# Fitting a minibinder to the helical surface of SIV Vpr

The surface covered by this binder ran across the helices of Vpr, an accessory protein of simian immunodeficiency virus. It combined exposed aromatic rings, aliphatic side chains and a strip of acidic residues. The binder, a 70-residue miniprotein, lay against it with two helices joined by a loop.

Target sequence: MEQAPNDNGPQREPYTEWLLDILEEIKQEAVKHFPRPILQGVGNWVFTIYGDSWEGVQELIKILQRALFTHYRHGCIHSRIGS

Starting binder: MSASERRALENALAYYKANKNFLKGVIRIVARRVRGRSGEIQREYRRFKRRNLAQIARYERMIAEVEALL

Computed backbone of the complex, before any changes:
């Protein structure tokens, strides 16, 4: 139950705005830990695709983790293959 | 240990640390944002948290292993 009506602040925000706020905070958390080129690649279009559902939030996290994996494990794939 | 082997270990360490710290921050953000939401959202959050804590524990173990080699 929750106390779902127990929102100690303003009225409960719409579900979409709530998800977009979460996505923005996750993006800003990624700035703390991810190299800048990865962050530039995850630009605003991700919020257009993933900003309207809880599943979208989880997919954003996976996209960021995969971009991080690629950066550290392989660097640029072209660069590693060329080596 | 060769220089290339050391660099590979340092890259792995950076990857594990960045992933661990990012996931810890994500859990903190979502925990704050799900307060007061429906029981359905709370249940989804608990599943999400459990999976990501398991990943964090794996990264912590990998970090310790790499640090012991350096």
């Amino acid at each position: 139950m929750e106390q779902a009506p127990n929102d100690n602040g303003p009225q409960r925000e719409p579900y979409t705005e709530w998800l977009l706020d979460i996505l923005e905070e996750i993006k800003q958390e990624a700035v703390k830990h991810f190299p800048r080129p990865i962050l530039q690649g995850v630009g605003n279009w991700v919020f257009t695709i993933y900003g309207d559902s809880w599943e979208g939030v989880q997919e954003l996290i996976k996209i960021l983790q995969r971009a991080l994996f690629t950066h550290y494990r392989h660097g640029c794939i072209h660069s590693r293959i060329g080596s | 240990m060769s220089a290339s082997e050391r660099r590979a270990l340092e890259n792995a360490l950076a990857y594990y640390k960045a992933n661990k710290n990012f996931l810890k921050g994500v859990i903190r953000i979502v925990a704050r944002r799900v307060r007061g939401r429906s029981g359905e959202i709370q249940r989804e959050y608990r599943r999400f948290k459990r999976r990501n804590l398991a990943q964090i524990a794996r990264y912590e173990r990998m970090i310790a292993e790499v640090e012991a080699l350096l």

All structures and binding outcomes described here were predicted by computation, and none came from an assay. Each round made substitutions in the template, meaning the best design up to that point, and was judged against it.

## The rim and the central hydrophobic patch

Round 1 changed Met62 to Glu in the binder's second helix, where the methionine had made no lasting contact with Vpr. Adding this substitution was predicted to make binding tighter, and the variant became the template. Glu62 only grazed target Arg80, while binder Asn11 gained contact with target Cys76. Attraction between opposite charges might have helped, but so marginal a contact was a weak explanation.

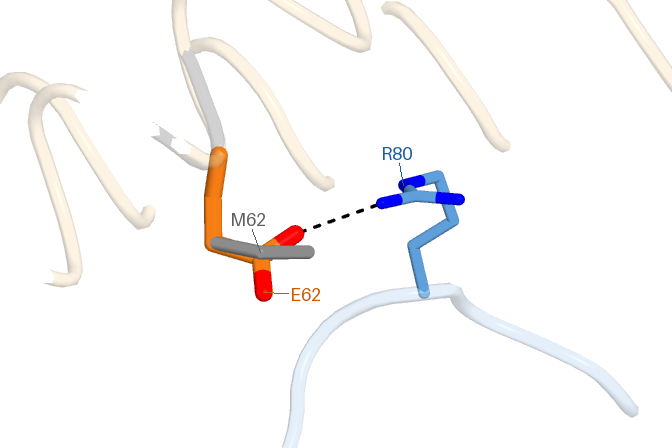
Met62 to Glu near target Arg80, with the old binder laid onto the new pose, the old side chain in gray, the new one in orange and the target residue in blue. Dashes in these pictures mark polar contacts in a single prediction; some don't hold up in repeat predictions, and the text doesn't count them.

Round 2 made three substitutions in the first helix: Asn21 to Ser, Phe22 to Tyr and Arg32 to His. Asn21 had touched target His33, and Arg32 had formed a salt bridge with target Glu25. Phe22 had nestled among target Ile26, Glu29, Ala30, His33, Phe34 and Leu64. Per the model, the combination probably impaired recognition severely, and it was discarded.

Tyr22 kept most of those neighbors and hydrogen-bonded to the backbone of target Ile26, but His32 lost the salt bridge and Ser21 scarcely reached Vpr. Placing a hydroxyl in a largely nonpolar site and removing a charge pair could both have been costly.

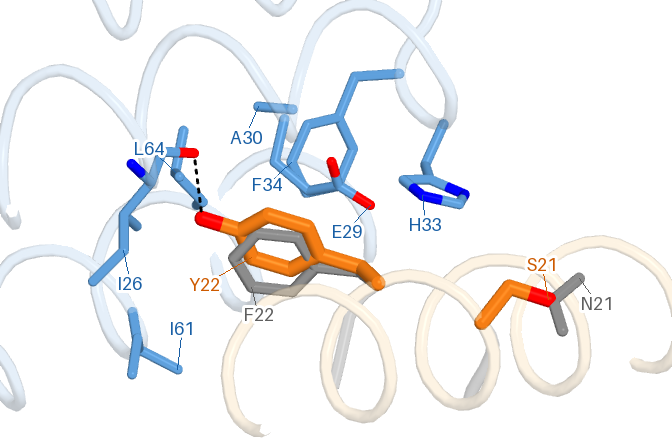
Phe22 to Tyr and Asn21 to Ser, with target Ile26, Glu29, Ala30, His33 and Phe34.

## The acidic strip and the tryptophans

Round 3 changed Ala18 to Thr, Arg33 to Lys and Val34 to Ser, all in the first helix. Ala18 had rested on target Leu68, and Val34 on target Trp18. Arg33 had contacted target Trp18 and Ile22 and formed salt bridges with target Asp21 and Glu25. As a result of these substitutions, predicted affinity increased, and all three were carried forward.

Thr18 reached target His33 as well as Leu68, perhaps filling space that alanine had left open. Lys33 kept the bridge to target Glu25, and Ser34 lightly brushed target Trp18. The gain could not be assigned to any one substitution.

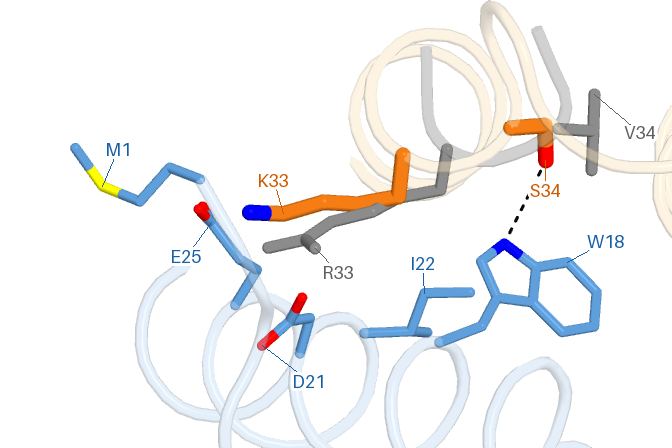
Arg33 to Lys and Val34 to Ser, with target Trp18, Asp21, Ile22 and Glu25.

Round 4 changed Glu44 to Lys and Leu53 to Glu in the second helix. Glu44 had leaned on target Trp54 and hydrogen-bonded to it, whereas Leu53 had no regular partner on Vpr. By the model's reckoning, this variant was a stronger binder than the template, which it replaced.

Lys44 lay against target Tyr15, Trp18 and Trp54, while Glu53 stayed off the interface. Lysine offers aromatic rings both a hydrocarbon stem and a positive charge, which plausibly suited this cluster better than a carboxylate did.

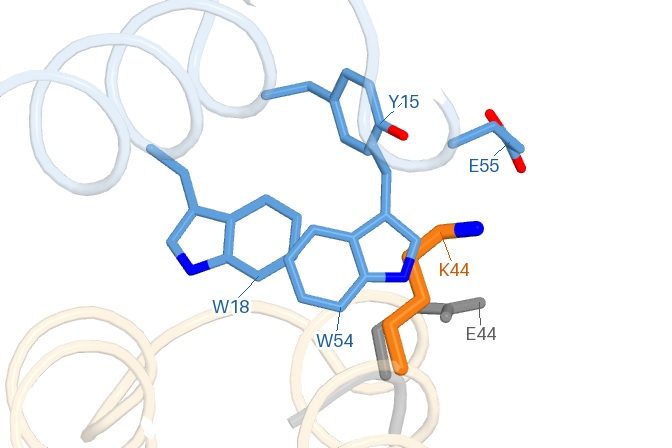
Glu44 to Lys, with target Tyr15, Trp18, Trp54 and Glu55.

## The middle of the interface

Round 5 combined Asn19 to Ser, Phe22 to Leu and Lys44 to Glu. Asn19 had hydrogen-bonded to target Gln65 and touched target Leu68, Phe22 had occupied the central patch, and Lys44 had spanned the aromatic cluster. With these substitutions, the binder's engagement was expected to be greatly impaired, so the template stood.

Ser19 kept the hydrogen bond but lost the packing, Leu22 no longer reached target Ile26 or His33, and Glu44 retained only target Trp54. Thinner contact at several sites probably added up.

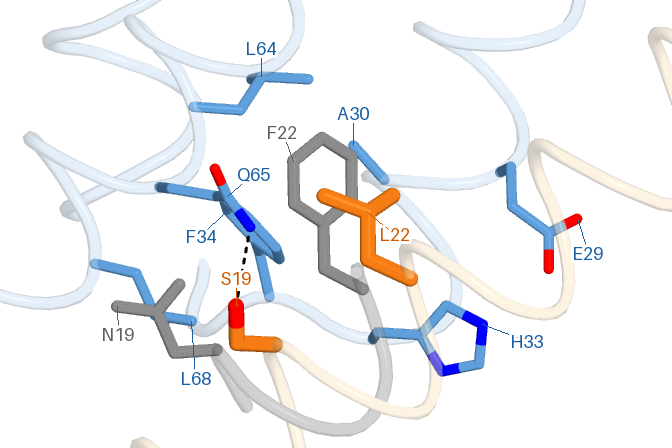
Phe22 to Leu and Asn19 to Ser, with target Ala30, His33, Phe34, Gln65 and Leu68.

Round 6 changed Thr18 to Asn, Asn19 to Ser and Glu62 to Met. Thr18 had touched target His33, Phe34 and Leu68, Asn19 had met target Gln65 and Leu68, and Glu62 had lacked a stable partner. Modelled engagement by this variant persisted almost unchanged, and the template was kept.

Asn18 hydrogen-bonded to target Tyr72, Met62 rested on target Arg80, and Ser19 only skimmed Vpr. Either the gains offset the losses or none of these contacts mattered much.

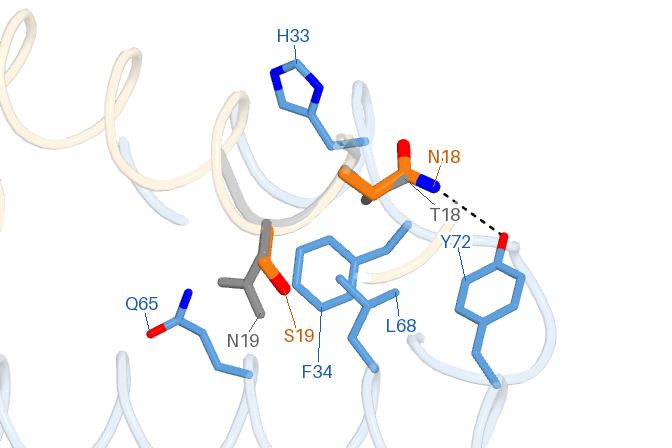
Thr18 to Asn and Asn19 to Ser, with target His33, Phe34, Gln65, Leu68 and Tyr72.

Round 7 changed Thr18 to Ile alone, at the same spot between target His33, Phe34 and Leu68. Adding isoleucine was predicted to make binding no different, and it was not adopted. Ile18 kept those neighbors and also reached target Pro35 and Tyr72. The site apparently had room for a larger nonpolar side chain without rewarding it.

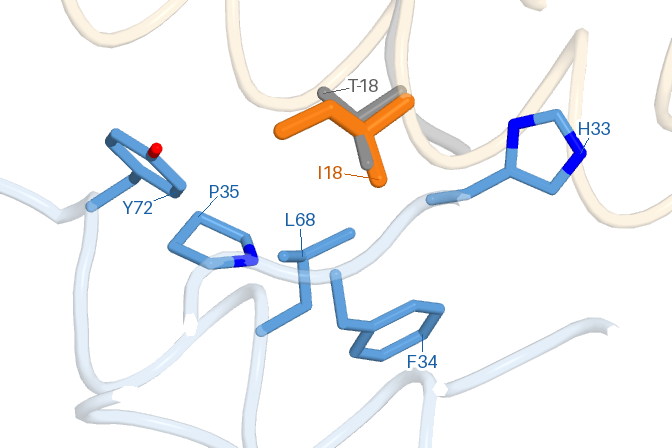
Thr18 to Ile, with target His33, Phe34, Pro35, Leu68 and Tyr72.

## Around the binder's loop

Round 8 changed Arg37 to Trp in the loop, where arginine had lain on target Trp18 and paired with target Asp21. Per the model, this probably left recognition intact, and the template retained arginine. Trp37 settled against target Pro14, Tyr15 and Trp18, so new ring packing may have compensated for the lost salt bridge.

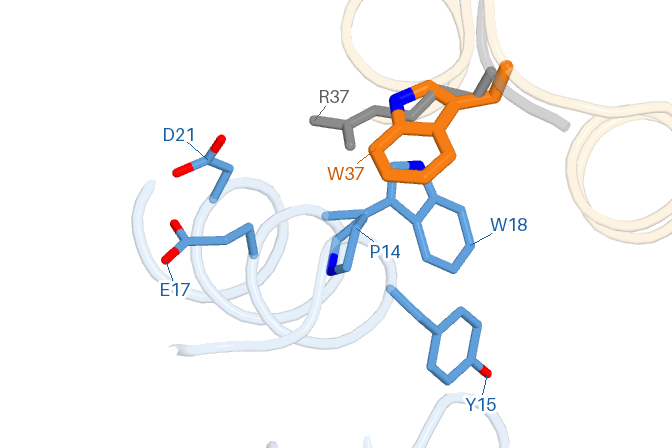
Arg37 to Trp, with target Pro14, Tyr15, Trp18 and Asp21.

Round 9 returned Lys33 to Arg. The lysine had lain along target Asp21, Ile22 and Glu25, forming a salt bridge with the last. Computed affinity held after this substitution, and lysine stayed. Arg33 bridged both acids and hydrogen-bonded to target Trp18 through a backbone contact. Either cation seemed adequate, which suggested that the gain in round 3 had owed more to its other substitutions.

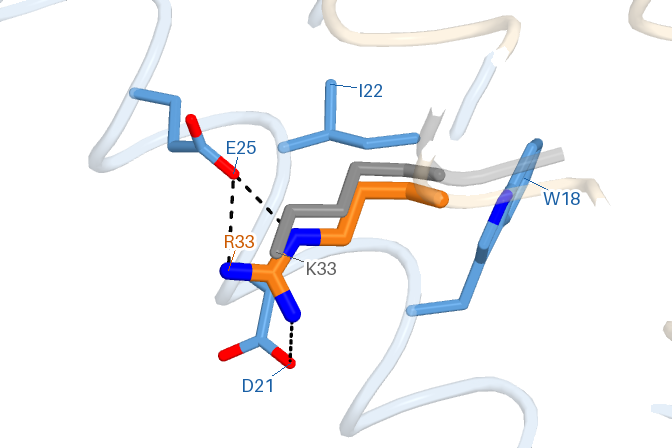
Lys33 to Arg, with target Trp18, Asp21, Ile22 and Glu25.

## The central patch and nearby glutamines

Round 10 paired Phe22 to Leu with Arg51 to Lys. Phe22 had covered target Ile26, Glu29, Ala30, His33 and Phe34, while Arg51, in the second helix, had hydrogen-bonded to target Gln58. By the model's reckoning, the variant was a weaker binder than the template, and it was dropped.

Leu22 touched only target Phe34. Lys51 lost the hydrogen bond and sat near the like charge of target Lys62. Poorer filling of the patch and charge repulsion were both plausible causes.

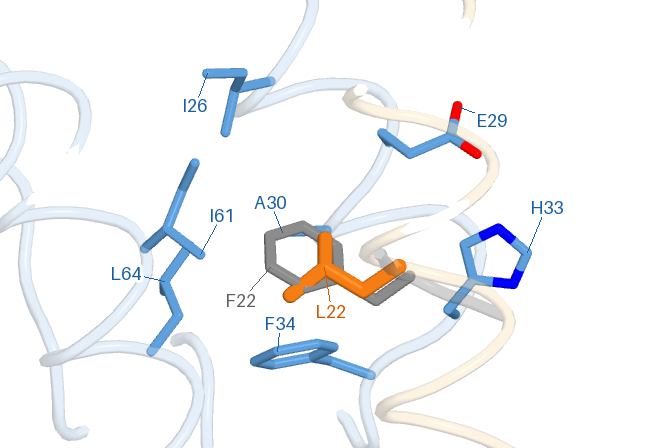
Phe22 to Leu, with target Ile26, Glu29, Ala30, His33 and Phe34.

Round 11 changed Asn19 to Ser and Phe22 to Leu, replacing the amide beside target Gln65 and Leu68 and the ring in the central patch. With this pair, the binder's engagement was predicted to be impaired, and the template remained.

Ser19 still hydrogen-bonded to target Gln65, but Leu22 reached only target His33 and Phe34. Since Ser19 had been tolerated in round 6, the missing ring was the likelier cause. Round 5 had differed only by also changing Lys44 to Glu, and its larger predicted loss supported a real contribution from that lysine.

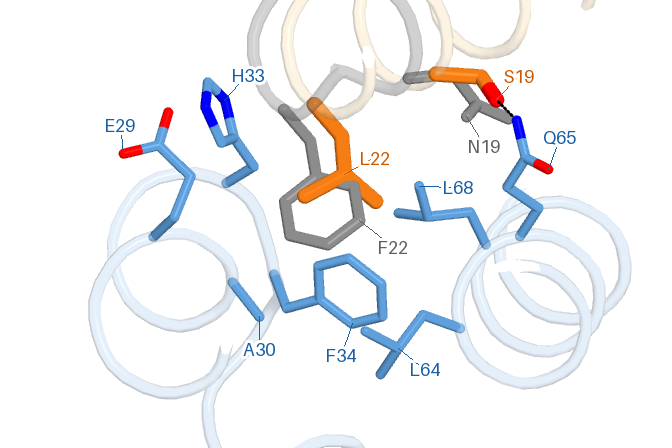
Phe22 to Leu and Asn19 to Ser, with target His33, Phe34, Gln65 and Leu68.

## The target's last helix and tail

Round 12 changed Ala12 to Lys in the first helix, where alanine had just brushed target Cys76. Computed engagement persisted at about the same level, and the substitution was left out. Lys12 found no consistent partner, so its extra length and charge probably went unused.

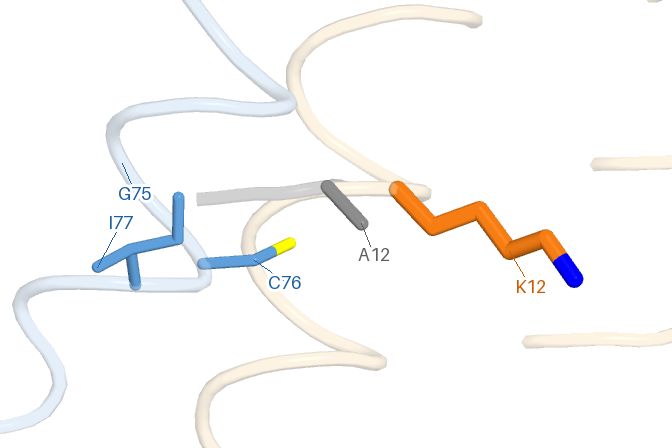
Ala12 to Lys, with target Gly75, Cys76 and Ile77.

Round 13 changed binder Tyr15 to Phe, removing the hydroxyl from a ring that had rested on target Leu68, Phe69 and Tyr72. This was expected to make binding no different, and tyrosine was retained. Phe15 kept the same neighbors, implying that the hydroxyl had contributed little.

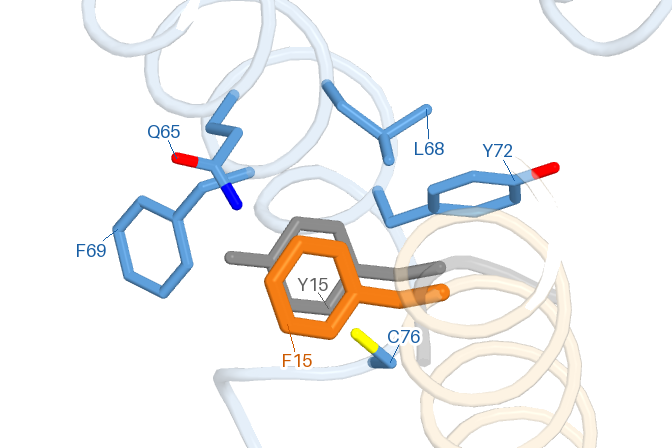
Binder Tyr15 to Phe, with target Leu68, Phe69 and Tyr72.

Round 14 changed Ala8 to Gln, Asn11 to Gln and Asn21 to Leu along the first helix. Asn11 had touched target Tyr72 and Gly75. Ala8 had only grazed target Gly75 through Ile77, and Asn21 had skimmed target Glu29 and His33. Per the model, the trio probably left recognition as it was, and none was carried forward.

Gln8 met target Cys76 and Ile77 and hydrogen-bonded to target Arg80, Gln11 shifted to target Cys76, and Leu21 stayed peripheral. Contacts with this tail varied even after distant substitutions, so it may have been too mobile to reward new ones.

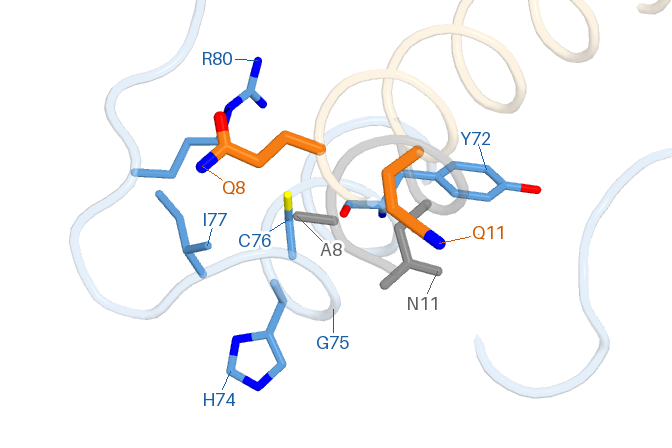
Ala8 to Gln and Asn11 to Gln, with target Tyr72, Gly75, Cys76, Ile77 and Arg80.

Round 15 returned Glu62 to Met, at a position with no persistent contact in the template. Predicted affinity held, and glutamate stayed. Met62 found no firm partner either. The advantage from round 1 was thus no longer evident in this background, and the contacts did not explain why.

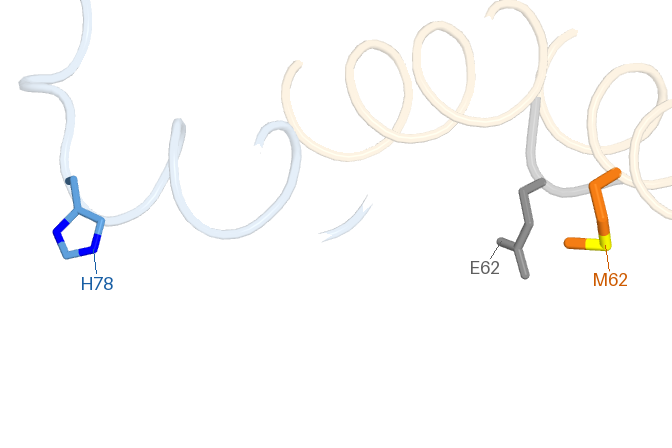
Glu62 to Met, with target His78.

## The whole interface

The best design was the template established in round 4, which was predicted to bind far better than the starting binder. It carried Ala18 to Thr, Arg33 to Lys, Val34 to Ser, Glu44 to Lys, Leu53 to Glu and Met62 to Glu.

Final binder: MSASERRALENALAYYKTNKNFLKGVIRIVARKSRGRSGEIQRKYRRFKRRNEAQIARYEREIAEVEALL

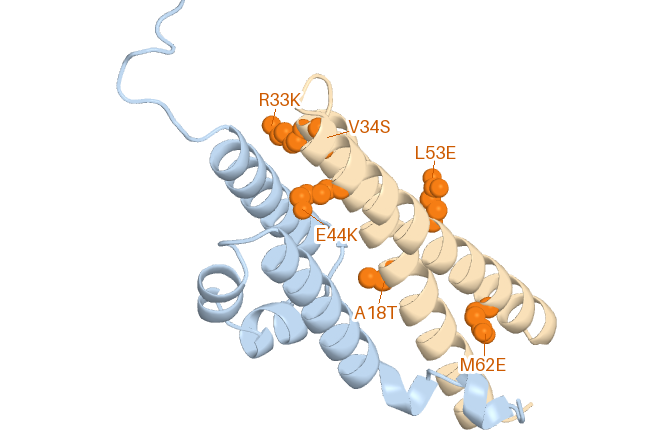
The final complex, with Vpr in pale blue, the binder in pale orange and the side chains that differ from the start as orange spheres.

The predictions favored phenylalanine at binder position 22, covering the patch around target Ile26, His33 and Phe34, and lysine at position 44, against target Tyr15, Trp18 and Trp54. They also favored designs with cations facing the acidic strip: arginine at binder position 32 and either lysine or arginine at 33. Elsewhere on the binder, position 15 accepted either ring tested, 18 accepted threonine or isoleucine, and 37 accepted arginine or tryptophan. In the best design, binder Asn19, Ser34 and Arg51 hydrogen-bonded to target Gln65, Trp18 and Gln58, respectively, although their individual worth was not isolated.

The predictions argued against glutamate at binder position 44 and against leucine or tyrosine at 22, with the caveat that Phe22 was never changed alone. Binder His32 and Lys51 likewise appeared only in combinations predicted to bind more weakly. Extra contacts with the target's tail brought no dependable benefit, so the modelled preference was for close packing and complementary charge along Vpr's helices.